Minibinder design against a Hyphomicrobium PepSY domain

The target is a PepSY domain-containing protein from an unclassified Hyphomicrobium.

Target sequence: MHPLFKAFIVAGLAGVLPGPSAADTPSGLADLAGVKGRDGESELLARGYTFHHGAEAKNGKITVWWNGVTQSCVEVLTQDGRYAAITTAPVKECEGDPR

Starting binder: SRERAERQYRFFVRELKEAGFDEGDFVDLFAKLFARRAELKAEGPAAAAALAQVESNIAQVERLLVLYQEDNPGFADRVFPRIRPRIRRAAQ

Computed backbone of the complex, before any changes:
Amino acid sequence: MHPLFKAFIVAGLAGVLPGPSAADTPSGLADLAGVKGRDGESELLARGYTFHHGAEAKNGKITVWWNGVTQSCVEVLTQDGRYAAITTAPVKECEGDPR
Amino acid sequence: SRERAERQYRFFVRELKEAGFDEGDFVDLFAKLFARRAELKAEGPAAAAALAQVESNIAQVERLLVLYQEDNPGFADRVFPRIRPRIRRAAQ
């Protein structure tokens, strides 16, 4: 019998799904959820992510980051000075020149 | 294009300043990146992709530091001595 005991884990991940197209947080970055923006940006740069581009958003700021080793494009939403969401973005969002 | 890239770096500098990123943060970040670069160089050709990425990260942080100085005179001059530039030029 498979108790939905994973449900405790599933419930945890389901609690915040605002961005459907890039909903998952890379496991290597989960520890940055909720950190102050300065700490998050320092860690991303130290972990091999380069800043690609950013934009003002209605509720904060979005920054987009590229890691060429893992071939990962990551979008970070910062609200009230803290990392509110960290989600995998389509690789094409990190391709080409920043706008 | 270079103009678009520069606008994005300036956006990022504003973001860092709003987040309170200061001289110590630059010093600590460079120290981590330089240490990682040295490790990767010692690993040889198998680490080439990771080394290229670290070099790219270092270049990006250097660019941010230069832009920080435009809005904060003397900022880079206060950071560079603290990232321990080995006196390697005298040994060249």
């Amino acid at each position: 019998m498979h108790p939905l005991f994973k449900a405790f884990i599933v419930a945890g991940l389901a609690g915040v799904l605002p961005g459907p197209s890039a909903a998952d947080t890379p496991s290597g970055l989960a520890d940055l959820a909720g950190v102050k923006g300065r700490d998050g940006e320092s860690e991303l740069l130290a972990r091999g992510y380069t800043f690609h581009h950013g934009a003002e958003a209605k509720n904060g700021k979005i920054t987009v980051w590229w890691n060429g080793v893992t071939q990962s494009c990551v979008e970070v939403l910062t609200q009230d000075g803290r990392y509110a969401a960290i989600t995998t973005a389509p690789v094409k969002e990190c391709e080409g020149d920043p706008r | 294009s270079r103009e678009r890239a520069e606008r994005q770096y300036r956006f990022f500098v504003r973001e860092l300043k709003e987040a309170g990123f200061d001289e110590g943060d630059f010093v600590d970040l460079f120290a981590k990146l330089f240490a990682r670069r040295a490790e990767l160089k010692a690993e040889g050709p198998a680490a080439a992709a990771a080394l290229a990425q670290v070099e790219s990260n270092i270049a990006q942080v250097e660019r941010l530091l230069v832009l920080y100085q435009e809005d904060n005179p003397g900022f880079a001059d206060r950071v560079f001595p603290r990232i321990r530039p080995r006196i390697r030029r005298a040994a060249q």

All structures and binding effects here are a computer model's predictions, not measurements.

Trial 1. For E15M+D25E+K32S+L33N, predicted binding is much weaker than for the starting design, our reference. In the reference, binder E15 (helix 1) forms a salt bridge with target K61, while D25 and K32 (helix 2) pair with target R38 and E43. Binder L33 rests on target A46. The variant cannot be placed reliably on the target. Removing charge pairs and a nonpolar contact could both hurt, but their effects cannot be separated.

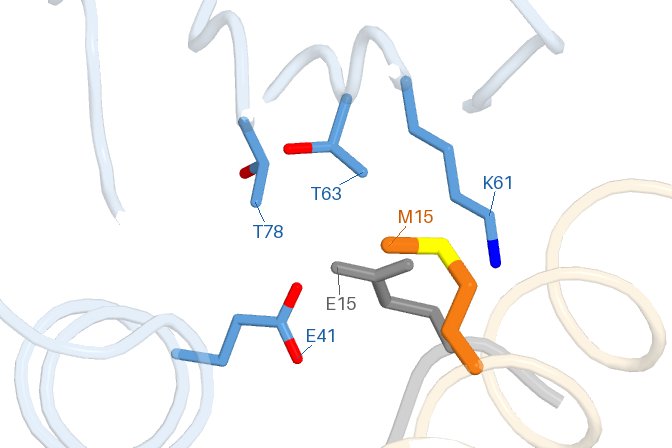
E15M overlaid on the earlier pose near target E41 and K61, with the old side chain gray, the new one orange and target residues blue. In every panel, a dashed line is a polar contact in that particular model; the description keeps to bonds found in a majority of the models.

Trial 2. F12L likely leaves complex formation about unaffected. Binder F12, in helix 1, lies against target E41, L45, F51 and W65, where a helix meets the strands. Leucine keeps these contacts except L45, which binder Q60 now touches. This largely hydrophobic patch apparently does not require an aromatic ring. The reference stays.

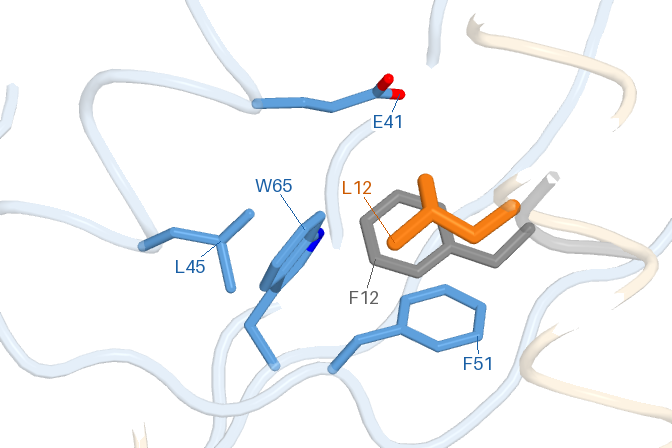
F12L with target E41, L45, F51 and W65.

Trial 3. F12L+E15Q+D77E+R88A is predicted to be roughly affinity-neutral. Binder L12 packs as in trial 2. Q15 gives up the salt bridge to target K61, but replaces a like-charge encounter with target E41 by a hydrogen bond, so loss and gain may cancel. Binder positions 77 and 88, in helix 4, make no lasting contact before or after. None of these mutations is kept.

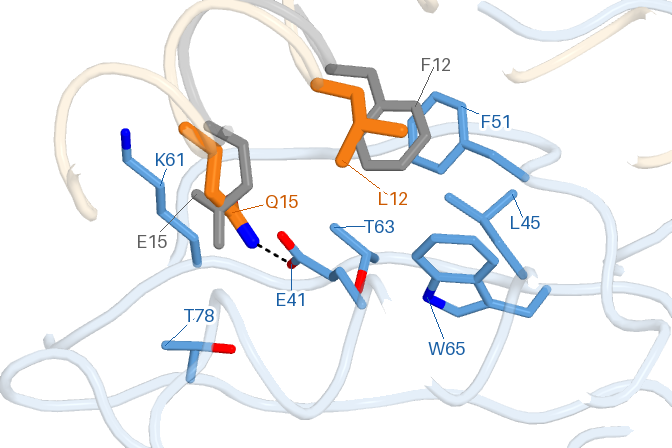
F12L and E15Q with target E41, F51, K61 and W65.

Trial 4. With L33E, modelled binding falls far below the reference. Binder L33 sits against A46 on the target helix, and glutamate there leaves the model without a dependable pose. An alanine methyl offers a carboxylate no partner, so the cost of shedding water beside it is a plausible cause. L33 stays.

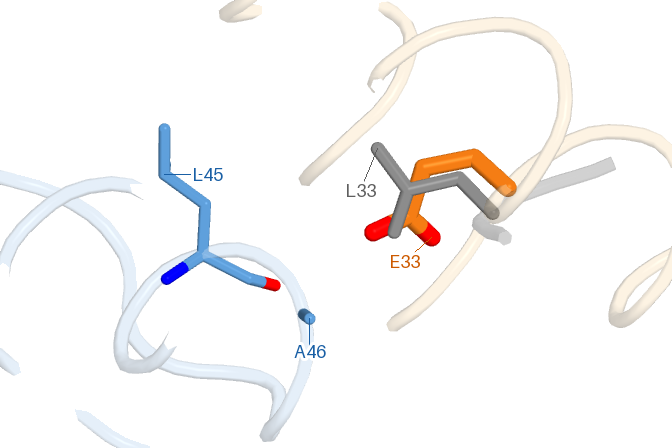
L33E with target L45 and A46.

Trial 5. F21D likely disfavors complex formation. From the loop between binder helices 1 and 2, F21 leans on target R38 and S42. Aspartate might seem a natural partner for arginine, yet D21 holds no contact. Binder K32 and L33 gain packing on the target helix, while Q8 loses its hold on target H53, G54 and P98. The ring's broad surface seems to help seat the binder, and it is retained.

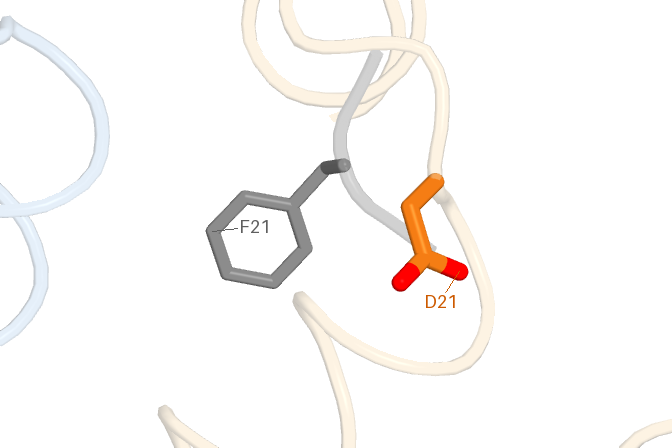
F21D, with the old binder overlaid on the new pose and no target residue near enough to draw.

Trial 6. L33G is expected to be affinity-reducing. Glycine cannot reach target A46, and the salt bridge from binder K32 to target E43 disappears too. Binder N57 switches a backbone hydrogen bond from target Y49 to G48. Lost packing and a more flexible helix may both contribute. The penalty is smaller than with L33E, suggesting that an empty space here is tolerated better than a negative charge.

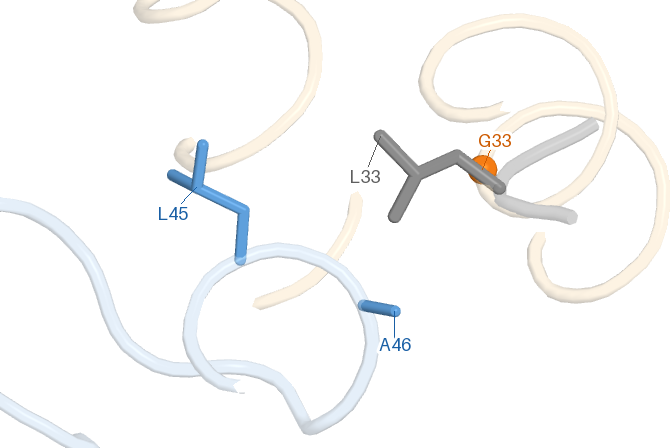
L33G with target L45 and A46.

Trial 7. For R7Y+F12Y+L16E+Q53P, the prediction is weaker binding than the reference. The pose shifts, and binder Y7, unlike R7, reaches target F51, H53 and the G54 backbone, while Q8 loses H53 and G54. Y12 no longer touches target L45 or F51, and E16 replaces packing on target E41 with a like-charge approach. In helix 3, proline cannot make Q53's hydrogen bonds to the target backbone at G48 and G68. No single culprit can be named, and the set is dropped.

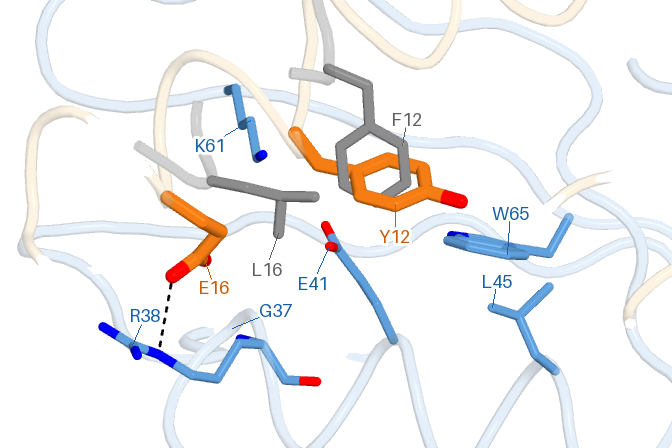
F12Y and L16E near target R38, E41, L45 and W65, with the old binder overlaid on the new pose.

Trial 8. L33F+Q53E+S56G+N57E likely disfavors complex formation strongly. No trustworthy pose emerges. In the reference, binder Q53 and N57 hydrogen-bond to the target backbone at L45, G48, Y49 and G68. Their amides can donate to carbonyl oxygens, which charged glutamate cannot do. That is a reasonable suspect, but the bulkier F33 beside target A46 and the helix-loosening G56 near target T50 may also matter.

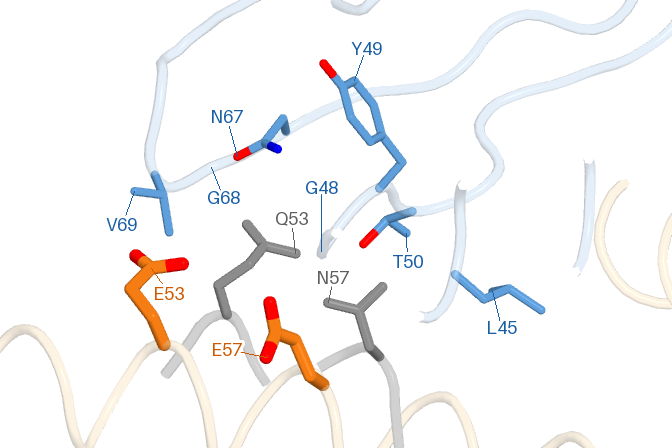
Q53E and N57E with target L45, G48, Y49, T50 and G68.

Trial 9. A49S is predicted to be about affinity-neutral. Binder position 49, in helix 3, only grazes target V69 as either alanine or serine. The added hydroxyl finds no target partner at this edge of the interface, and the reference is unchanged.

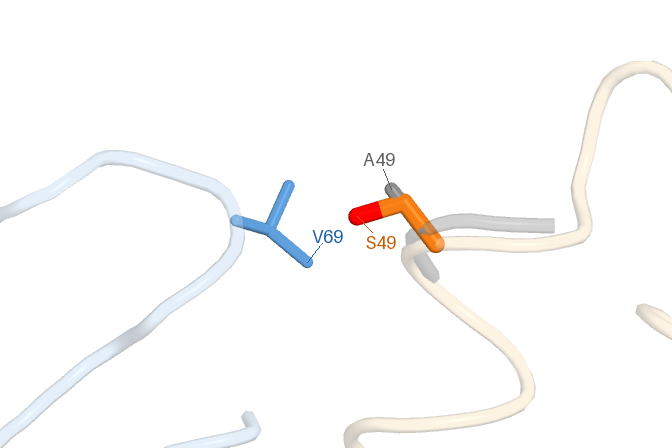
A49S beside target V69.

Trial 10. With F12Y, computed binding is far weaker than the reference. Binder Y12 still packs on target E41, F51 and W65, loses L45 and adds a hydrogen bond to E41. Binder Q53 and N57 also gain hydrogen bonds to target T50. Losing L45 is not a sufficient explanation, since leucine loses it harmlessly. The hydroxyl may be awkward to accommodate, although the contacts do not show why the penalty exceeds that in trial 7, which includes this mutation.

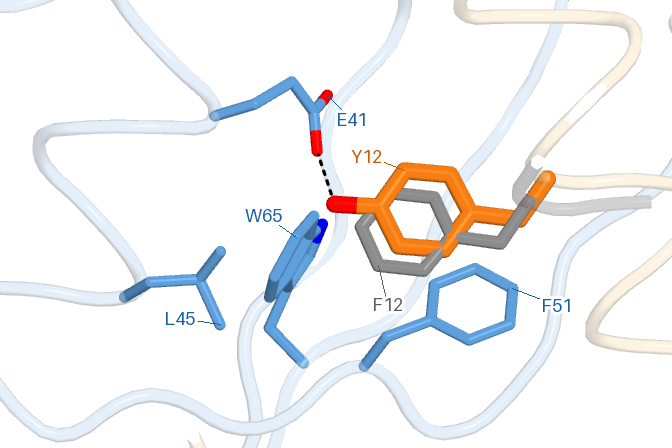
F12Y with target E41, L45, F51 and W65.

Trial 11. A5R+F12L+G24D+S56K likely favors complex formation, and the variant becomes the reference. Binder L12 again packs on target E41, F51 and W65. Positions 5 and 56 merely brush target P98 and T50, before and after, and position 24 stays out of contact. F12L alone was neutral, and the contacts do not explain the gain. Helix stability or longer-range electrostatics could contribute, but no one mutation earns the credit.

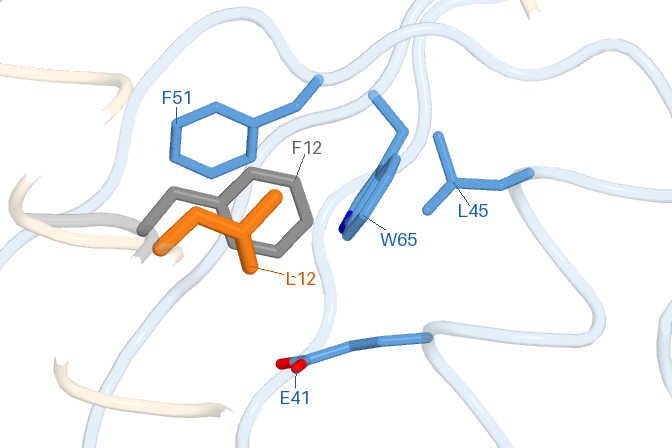
F12L with target E41, L45, F51 and W65.

Trial 12. D25I is expected to be roughly affinity-neutral. The binder exchanges a salt bridge with target R38 for packing against the same residue, while L12, L29 and K32 lose contact with target E41, S42 and A46, respectively. Arginine has a hydrocarbon stem as well as a charged tip, which may let it accept either partner. D25 stays.

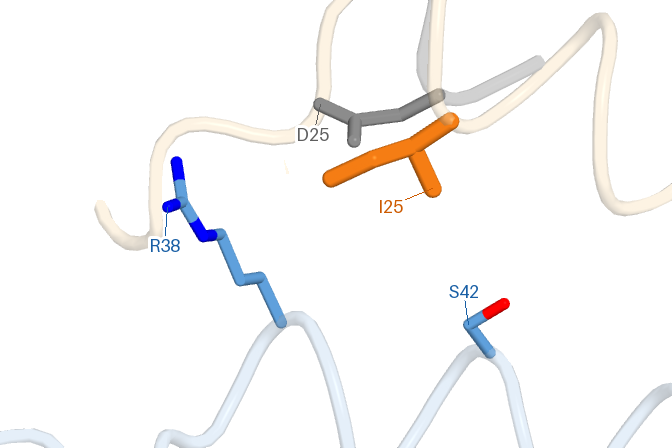
D25I with target R38 and S42.

Trial 13. For V61S, predicted binding is much weaker than the reference. Binder V61, in helix 3, packs against target L45, which the smaller, polar serine hardly reaches. Binder L12 also loses target E41. Hydrogen bonds from binder Q53 and N57 to target T50 appear, as in trial 10, again without rescuing the design. Nonpolar cover for L45 seems to matter, so valine is kept.

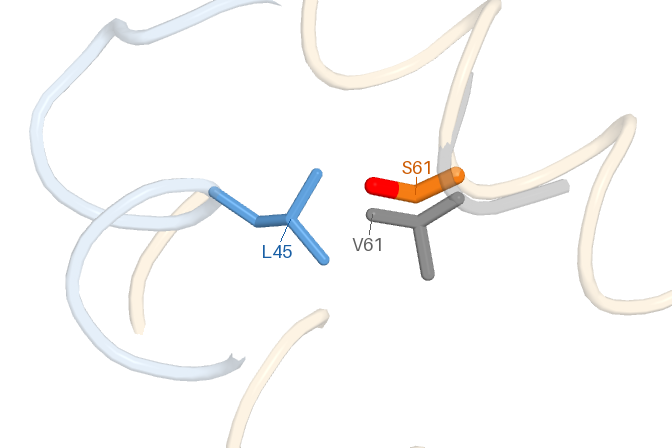
V61S beside target L45.

Trial 14. A19D likely leaves complex formation much as it is. Binder A19, late in helix 1, touches target R38. Aspartate adds packing on target G37, and binder D22 gains a salt bridge to R38. However, D19 lies near the negative target E41, binder L12 loses E41, and binder K32 and L33 lose A46. These changes may offset one another, and the mutation is not adopted.

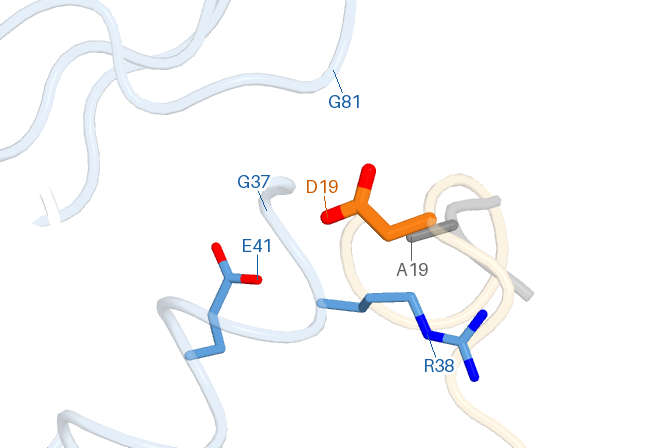
A19D with target G37, R38 and E41.

Trial 15. R7Q+L12A+A19K+N57M is predicted to be strongly affinity-reducing. The model finds no convincing placement. Binder R7 had only skimmed target R99, but A12 shrinks the side chain covering target F51 and W65, K19 brings positive charge toward target R38, and M57 lacks the amide that bonded to the target backbone at L45 and Y49. Any of these could contribute, and all are discarded.

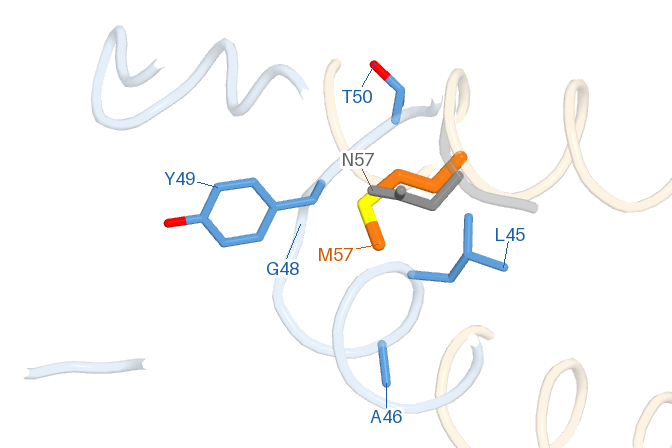
N57M with target L45, G48 and Y49.

Trial 16. With A19E, modelled binding improves on the reference, and the mutation is carried forward. Like aspartate, binder E19 packs on target G37 and R38 and lies near E41, while binder D22 pairs with R38 and L12 loses E41. Unlike aspartate, it hydrogen-bonds to the R38 backbone, and the backbone of binder G20 also bonds to R38. Since the two acids share a charge, glutamate's longer reach to the start of the target helix probably makes the difference.

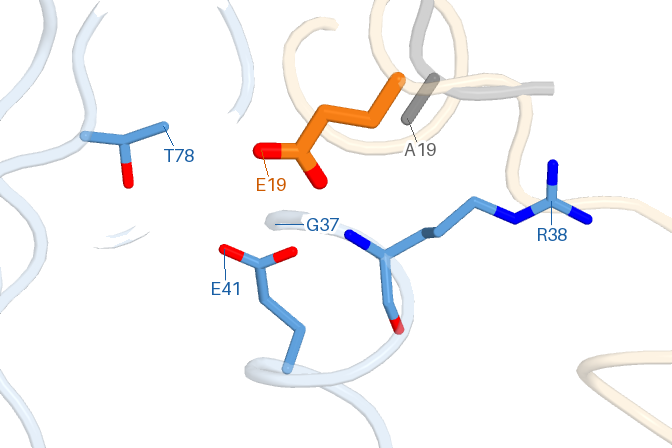
A19E with target G37, R38 and E41.

Trial 17. F11Y+L12F+L29V+Q60K likely disfavors complex formation strongly. Binder Y11 trades target A55 for F51, F12 regains target E41, and the shorter V29 loses target A46. K60 keeps target T50 but loses both Q60's packing on F51 and its hydrogen bond to that residue's backbone. Binder Q53 and N57 also lose backbone bonds to target G48 and Y49. A loosened helix 3 is a plausible cause, though no mutation is isolated. The reference stands.

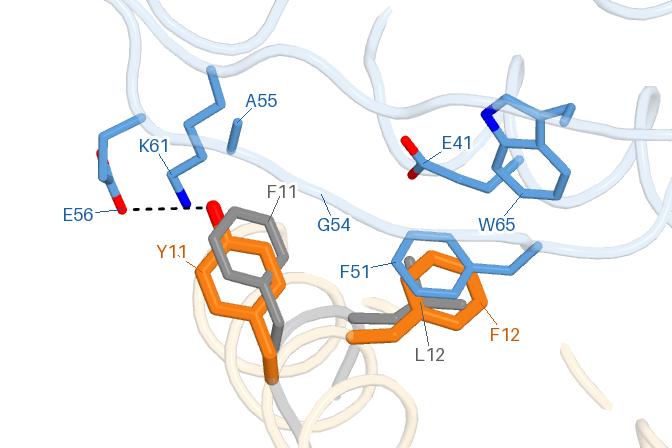
F11Y and L12F with target E41, F51, G54, A55 and W65.

The best design is that of trial 16, carrying A5R+F12L+A19E+G24D+S56K. It is predicted to bind far better than the start, with a confidently modelled interface in which binder R5 now forms a salt bridge with target D97.

Final binder: SRERRERQYRFLVRELKEEGFDEDDFVDLFAKLFARRAELKAEGPAAAAALAQVEKNIAQVERLLVLYQEDNPGFADRVFPRIRPRIRRAAQ

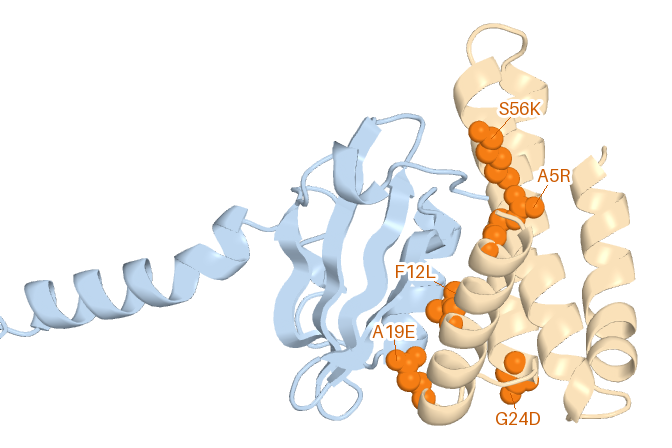
The final complex, with the target pale blue, the binder pale orange and side chains that differ from the start as orange spheres.

The predictions favor a binder that covers the target's L45, A46, F51 and W65 with nonpolar side chains: leucine or phenylalanine at binder position 12, valine at 61 and leucine at 33, although that last contact is not steady in the final model. Around target R38, they favor phenylalanine at 21 and a glutamate at 19 that reaches the backbone, while 25 accepts aspartate or isoleucine. The better models also retain the amides Q53, N57 and Q60, which bond to the target backbone, and the packing of L29, though these are mutated only in combinations. Binder E15 and E18 pair with target K61, and K32 with target E43, but no trial shows these bridges to be essential.

The predictions argue against tyrosine at binder position 12, aspartate at 21, glutamate or glycine at 33, and serine at 61. On this target, extra hydrogen bonds are not expected to make up for disturbing the nonpolar contacts.